The target is a thermonuclease family protein from the Bacillus subtilis group.

Target sequence: MNKYQFAVTYIVDGDTVEGDLICQDLGIVFPKQRLRFMWCNTPERGQEGYQEAKDFTDSYLSEKTVTLGVYKKDAFGRWLTDVYISEDETLNQLLLKEGLAVPFKD

Starting antibody Fv, numbered sequentially along each chain: VH: EVKLEESGGGLVQPGGSMKLSCAASGFTFSKYQMNWVRQSPEKGLEWVAEIRKVQGLYAIYYAESVKERFTILRDDSKSSVYLQMNSLRAEDTGIYYCSRILKPERGYSKGVMDVWGAGTTVTVSS VL: DIQMTQSPTSLSASVGETVTITCRTSENVDDAVTWYQQKQGKSPQVLVYNVDNLADGVPSRFSGSGSGTQYSLKINSLQPEDFGTYYCQHDFLSSRTFGGGTKLEIK

Here is the predicted structure of the unmutated complex.
Amino acid sequence: MNKYQFAVTYIVDGDTVEGDLICQDLGIVFPKQRLRFMWCNTPERGQEGYQEAKDFTDSYLSEKTVTLGVYKKDAFGRWLTDVYISEDETLNQLLLKEGLAVPFKD
Amino acid sequence: EVKLEESGGGLVQPGGSMKLSCAASGFTFSKYQMNWVRQSPEKGLEWVAEIRKVQGLYAIYYAESVKERFTILRDDSKSSVYLQMNSLRAEDTGIYYCSRILKPERGYSKGVMDVWGAGTTVTVSS
Amino acid sequence: DIQMTQSPTSLSASVGETVTITCRTSENVDDAVTWYQQKQGKSPQVLVYNVDNLADGVPSRFSGSGSGTQYSLKINSLQPEDFGTYYCQHDFLSSRTFGGGTKLEIK
Repeated sequence: MNKYQFAVTYIVDGDTVEGDLICQDLGIVFPKQRLRFMWCNTPERGQEGYQEAKDFTDSYLSEKTVTLGVYKKDAFGRWLTDVYISEDETLNQLLLKEGLAVPFKD
Repeated sequence: EVKLEESGGGLVQPGGSMKLSCAASGFTFSKYQMNWVRQSPEKGLEWVAEIRKVQGLYAIYYAESVKERFTILRDDSKSSVYLQMNSLRAEDTGIYYCSRILKPERGYSKGVMDVWGAGTTVTVSS
Repeated sequence: DIQMTQSPTSLSASVGETVTITCRTSENVDDAVTWYQQKQGKSPQVLVYNVDNLADGVPSRFSGSGSGTQYSLKINSLQPEDFGTYYCQHDFLSSRTFGGGTKLEIK
């Protein structure tokens, strides 16, 4: 698992954000990159709980630069990631713990 | 006082090149996002490009209409932002403004253009 | 791309009237909408940000409203200094798009 810095620019919904993927090793910033949080699925726009999950993710990530564990890019061009909120904890797991997301396997 | 001053505009033939400059004063330039917006009678205001500093590197965004023809650059030691324009077309004619982006405390906005320069005019004509 | 359609393109009104300018977007932009005012011969100035927050120094006769795909700027009791061109703008996600503008002229 490769770790990267990511500067969050938008909260799309509870499990999806957009921002700048920072590749320090190459000296390159990849702008306009979309992240999809692994292991969890938050409500979609129009479903119950959408705004609550989005606001929760916003409270942790808005205007932050965070550490990602990156797995791969999916068929929709999103980076599948763990999003670290501390050395030991991911927002992926916190969303599940708070009942704001359901487990997602594929 | 926060000020932005554009320069470098003028008359240029189609296919030509031109470099615009914007000198900033009155704020800590390295901490702010900067951008270019142009204006023509036909299209009104049109965002062109923006540049922000991210962990010692730069994140750069372009409008599709100028992508691969224009390059935005900044020099934090000179408090300046630049726009290198190549392969100029008649539709690039307009007033080019430099502006600073202020991030508001509320909402999901990337920020608002709170300080604008007076603009510099680019005319692309044979 | 998210389209931003501003109407009307031009508007004639008298001092003291109330006018409304509308912007429609092709998709929900999560209230990332800003209004700019440009007086003749000047650069634009921010007027209202995040739908309904007045910028510093903007008179209370200006108000913004809307959500989703439709946003409006209302000017109550027009004053001589309000004539000029008004632009809406969204910056949802990684794009910035202006509306086509509304020229507000004295009748």

Every structure and binding outcome here comes from computation, not measurement.

What happens when heavy Leu57→Asn, heavy Lys110→Met and light Asp30→Gly are made together?

The variant is predicted to bind worse, so the starting antibody remains the working design. Originally, heavy Leu57 in CDR-H2 rests on target Gly27 and Val29, heavy Lys110 in CDR-H3 lies against target Tyr10, and light Asp30 in CDR-L1 forms salt bridges with target Arg45 and Lys54. The variant cannot be placed reliably, but losing nonpolar packing and a complementary charge plausibly hurts.

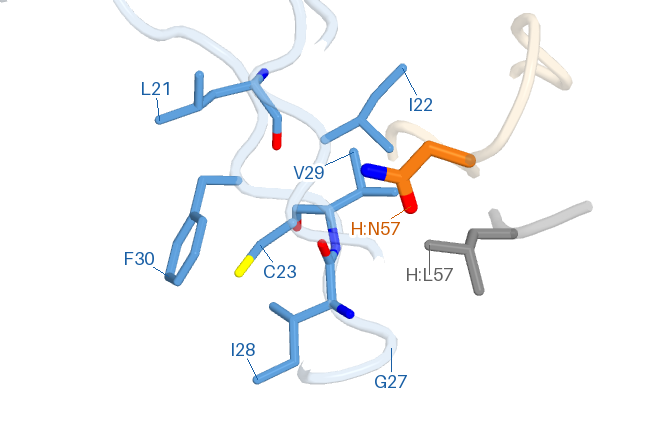
Heavy Leu57→Asn is overlaid on the earlier pose, with the old side chain gray, the new one orange, and target residues including Gly27 and Val29 blue. In every panel, a dashed line is a polar contact in that particular model; a bond that most other predictions lack is treated as absent in the text.

How do heavy Gln55→Lys, Leu57→Asp and Lys103→Thr fare?

Predicted binding is sharply reduced, and the mutations are dropped. Beforehand, heavy Gln55 touches target Ile22 and has a backbone hydrogen bond with target Gln24, while heavy Lys103 meets target Glu63. No dependable pose emerges. One possible cost is putting aspartate, which prefers water, on the nonpolar patch that heavy Leu57 covers.

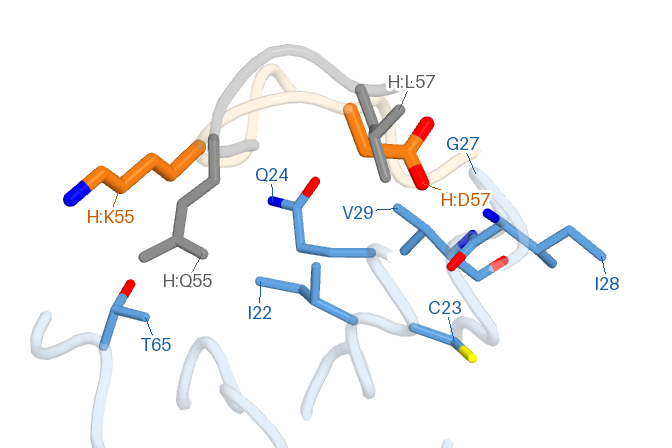
Heavy Gln55→Lys and Leu57→Asp are superimposed on the earlier pose near target Ile22, Gln24 and Val29.

What about heavy Gln55→Arg with heavy Tyr58→Asp?

This pair is predicted to bind better and becomes the working design. The arginine keeps the backbone hydrogen bond with target Gln24 and leans on target Thr65 instead of Ile22. Heavy position 58 only grazes target Val29 before and after, so the contacts do not clearly explain the gain.

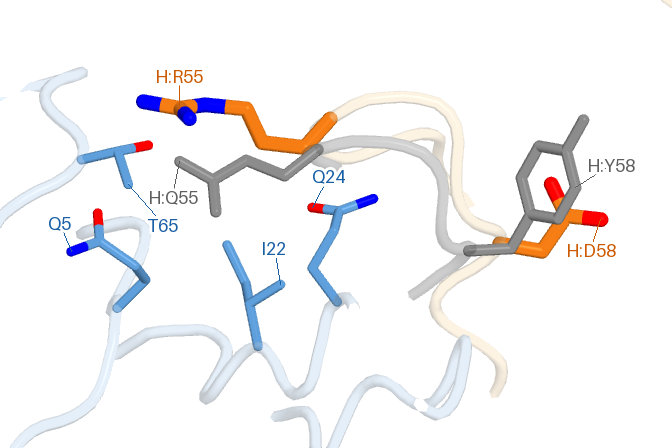
Heavy Gln55→Arg and Tyr58→Asp appear with target Ile22, Gln24 and Thr65.

What follows from heavy Ala59→Leu and Lys110→Leu?

By the model, the antibody is much less likely to bind, and neither mutation is kept. In the working design, heavy Ala59 sits against target Val29, and heavy Lys110 lies on target Tyr10 and pairs with Glu18, despite the nearby positive Arg34. The variant's placement is uncertain, but leucine may crowd the alanine's site and cannot replace the lysine's salt bridge.

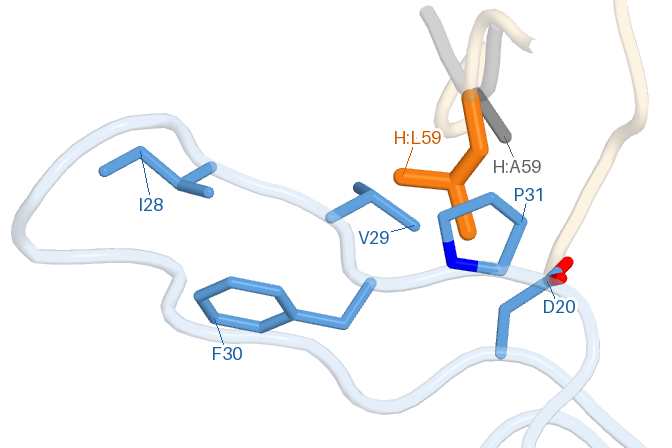
Heavy Ala59→Leu is laid over the earlier pose beside target Asp20, Val29 and Pro31.

What do heavy Lys110→Arg and light Leu93→Gly do?

Predicted binding is essentially unchanged, and the working design stands. Arginine preserves the contact with target Tyr10 and the salt bridge to Glu18, suggesting that either long, positive side chain suits this spot. In CDR-L3, glycine gives up the leucine's packing against target Arg34, while light Asp91 gains a salt bridge with target Lys32, perhaps in compensation.

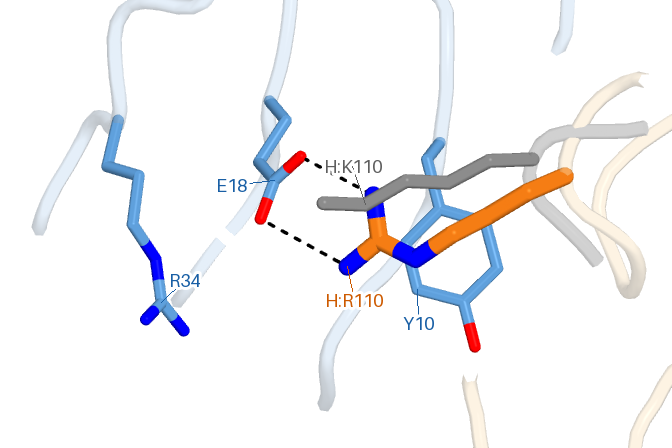
Heavy Lys110→Arg is shown among target Tyr10, Glu18 and Arg34.

How does the design respond to heavy Ser109→Gly and light Ser94→Met?

It is predicted to bind worse, so this step is discarded. Heavy position 109 hardly reaches target Tyr10 either way. Methionine replaces the backbone hydrogen bond between light Ser94 and target Lys32 with simple packing. Elsewhere, heavy Tyr108 loses touch with target Asp58, and light Asp31 loses a salt bridge to target Arg45. New light-chain packing on target Tyr10 and Arg45 apparently falls short of offsetting this.

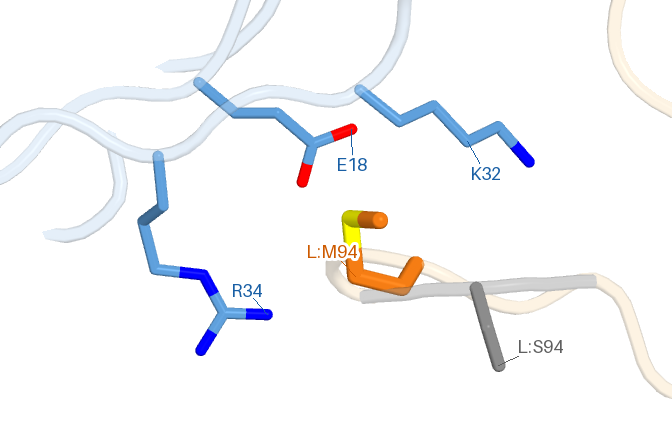
Light Ser94→Met is drawn beside target Glu18, Lys32 and Arg34.

What comes of reverting heavy Arg55→Gln while adding light Ala32→Val?

Predicted binding is improved, and both mutations carry forward. The glutamine returns to target Ile22 and hydrogen-bonds to Gln24. Light Ala32 has no lasting contact, whereas the larger valine reaches the ring of target Tyr10, and light Asp30 gains a hydrogen bond to that tyrosine. A snugger fit there may help, though this step does not separate the mutations.

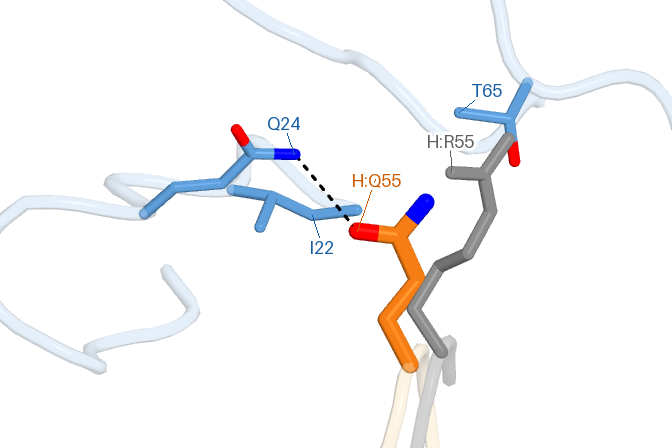
Heavy Arg55→Gln is seen with target Ile22, Gln24 and Thr65.

Where do heavy Glu50→Arg and light Ser94→Gly lead?

The result is far less likely to bind, by the model, and is set aside. Heavy Glu50 forms a salt bridge with target Lys32, which light Ser94 also holds through a backbone hydrogen bond. The new contacts are unknown for lack of a trustworthy pose, but arginine could repel that lysine, and glycine could loosen the light-chain loop.

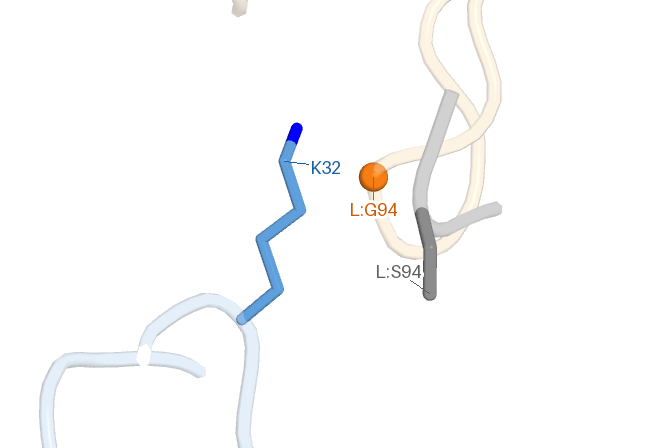
Light Ser94→Gly is mapped onto the earlier pose next to target Lys32.

What if heavy Arg52→Ser accompanies heavy Leu57→Val?

Predicted binding is greatly reduced, and the working design stays. Heavy Arg52 normally pairs with target Asp20, and heavy Leu57 covers target Gly27 and Val29. The model settles on no convincing arrangement. Serine lacks the charge for the salt bridge, and valine, although nonpolar, may be too short.

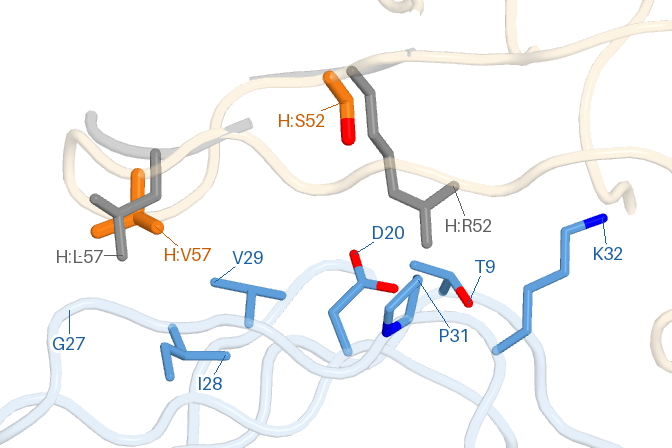
Heavy Arg52→Ser and Leu57→Val are pictured with target Asp20, Gly27 and Val29.

How do heavy Glu105→Lys, light Phe92→Tyr and light Leu93→Gly turn out?

Together they are predicted to bind better, and all enter the working design. Light Tyr92 retains the phenylalanine's backbone hydrogen bond with target Arg34, adds another hydrogen bond to it, plausibly through the new hydroxyl, and rests against target Tyr10. Light Asp30 also picks up a salt bridge with target Lys54. The other mutated positions make no persistent contact before or after, leaving their share unclear.

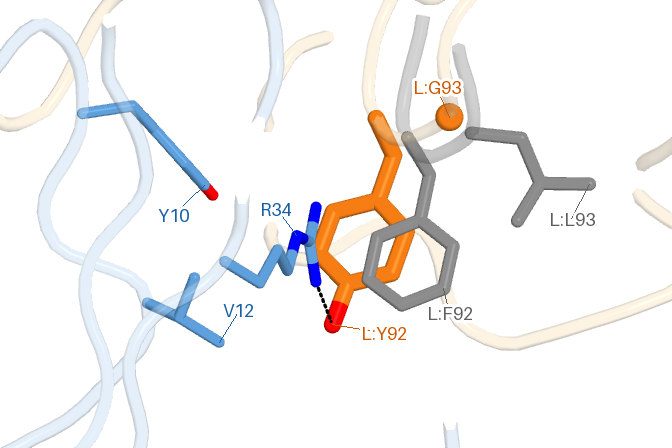
Light Phe92→Tyr and Leu93→Gly appear with target Tyr10, Val12 and Arg34.

What is the effect of heavy Lys110→Phe with light Asn28→Glu?

The variant is predicted to bind much worse and is not kept. Phenylalanine still touches target Tyr10 and Glu18 but forms no salt bridge, suggesting that bulk alone is insufficient. Light position 28 loses its faint contact with target Arg45. In addition, light Tyr92 loses its backbone hydrogen bond with target Arg34, and light Arg96 comes near the similarly charged target Lys32.

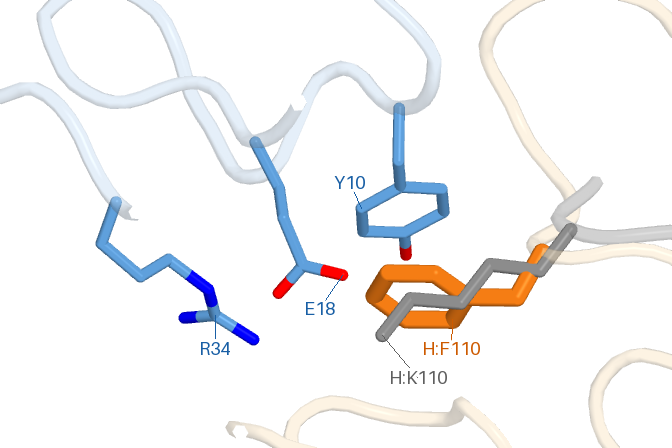
Heavy Lys110→Phe is displayed with target Tyr10, Glu18 and Arg34.

And heavy Val54→Pro combined with light Asp30→Tyr and Asp31→Asn?

The model finds binding far less likely, so none is adopted. Heavy Val54 nestles against target Ile22 and Val29, light Asp30 bonds with target Tyr10, Arg45 and Lys54, and light Asp31 just brushes that arginine. No reliable pose is available, but proline may distort CDR-H2, and removing the acids probably weakens attraction to this positive patch.

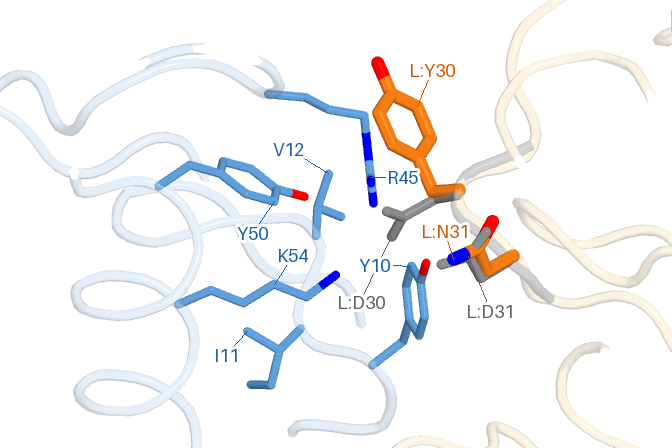
Light Asp30→Tyr and Asp31→Asn are overlaid on the earlier pose near target Tyr10, Arg45 and Lys54.

What do heavy Ala59→Gly, light Asp31→Tyr and light Ser94→Asn bring?

Predicted binding is strongly reduced, leaving the working design as it is. Glycine scarcely reaches target Val29, which the alanine's methyl group meets. Asparagine loses the serine's backbone hydrogen bond with target Lys32, and the one between light Tyr92 and target Arg34 also disappears. Closer packing of light Tyr31 against target Arg45 seems too little in return.

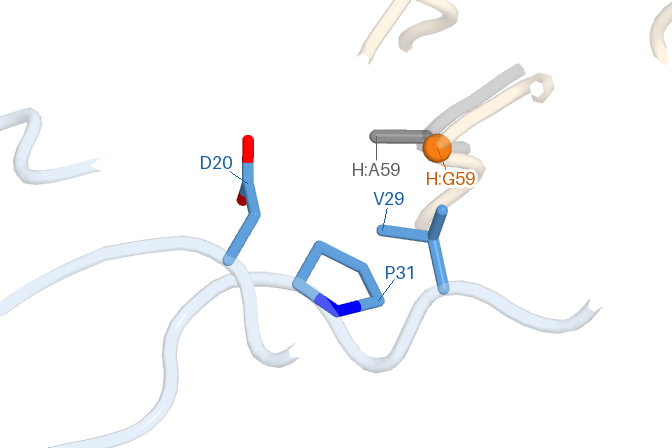
Heavy Ala59→Gly is shown near target Asp20, Val29 and Pro31.

How does a step with heavy Tyr108→Lys and light Tyr92→Ile compare?

It is predicted to bind far worse, and both tyrosines stay. Heavy Tyr108 lies along a target helix at Lys54, Asp55 and Asp58, hydrogen-bonding to Asp55, whereas lysine merely skims target Tyr10 and Asp58. Light Ile92 touches target Arg34 but loses the hydrogen bonds to it and the contact with Tyr10. Both sites may favor a broad ring with a polar tip.

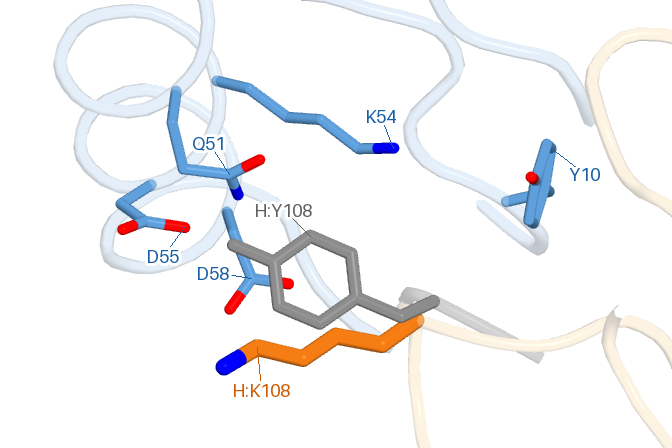
Heavy Tyr108→Lys is drawn with target Tyr10, Lys54, Asp55 and Asp58.

What happens with light Asp30→Tyr and Tyr92→Phe?

This pair makes binding much less likely, by the model, and is left behind. Light Tyr30 makes a backbone hydrogen bond with target Tyr10 and touches Val12, but forfeits the salt bridges to target Arg45 and Lys54. Light Phe92 only rests against target Arg34, and light Ser94 loses its backbone bond with target Lys32. Packing appears to be a poor substitute for these polar links.

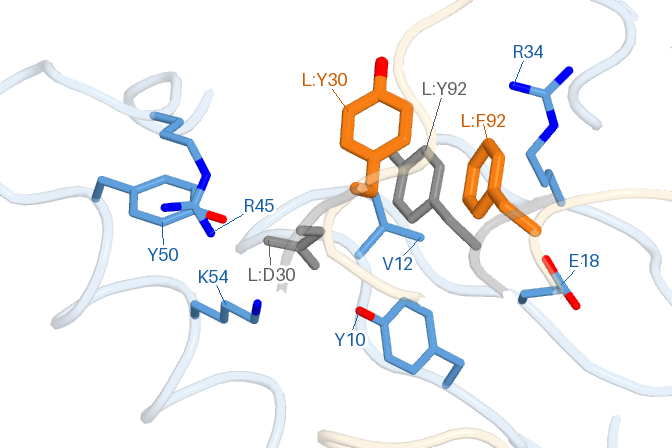
Light Asp30→Tyr and Tyr92→Phe are seen among target Tyr10, Val12, Arg34, Arg45 and Lys54.

Which design comes out best overall?

It carries heavy Tyr58→Asp and Glu105→Lys with light Ala32→Val, Phe92→Tyr and Leu93→Gly, and is predicted to bind far better than the start, with a confidently modelled interface.

Final sequence: VH: EVKLEESGGGLVQPGGSMKLSCAASGFTFSKYQMNWVRQSPEKGLEWVAEIRKVQGLDAIYYAESVKERFTILRDDSKSSVYLQMNSLRAEDTGIYYCSRILKPKRGYSKGVMDVWGAGTTVTVSS VL: DIQMTQSPTSLSASVGETVTITCRTSENVDDVVTWYQQKQGKSPQVLVYNVDNLADGVPSRFSGSGSGTQYSLKINSLQPEDFGTYYCQHDYGSSRTFGGGTKLEIK

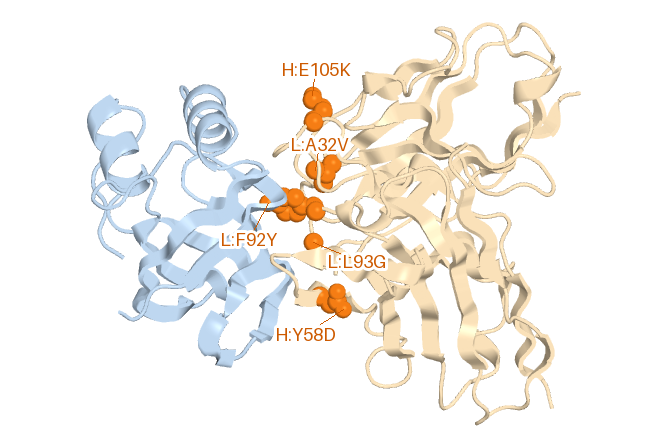
The whole final complex shows the target in pale blue, the binder in pale orange, and side chains that differ from the start as orange spheres.

What does this target want from a binder?

The predictions favor matched charges: acids at heavy 50 for target Lys32 and at light 30 for target Arg45 and Lys54, arginine at heavy 52 for target Asp20, and lysine or arginine at heavy 110 for target Glu18. They favor nonpolar heavy Val54, Leu57 and Ala59 over the target strands around Ile22 and Val29, and light Val32 beside target Tyr10. Tyrosine suits heavy 108 against the target helix and light 92 against target Tyr10 and Arg34, while serine at light 94 maintains the backbone bond with target Lys32.

Because the mutations come in groups, these preferences are inferences. Taken together, the predictions argue against neutralizing or reversing the paired charges, making heavy 57 polar or shorter, resizing heavy 59, and trading hydrogen bonds for bulk.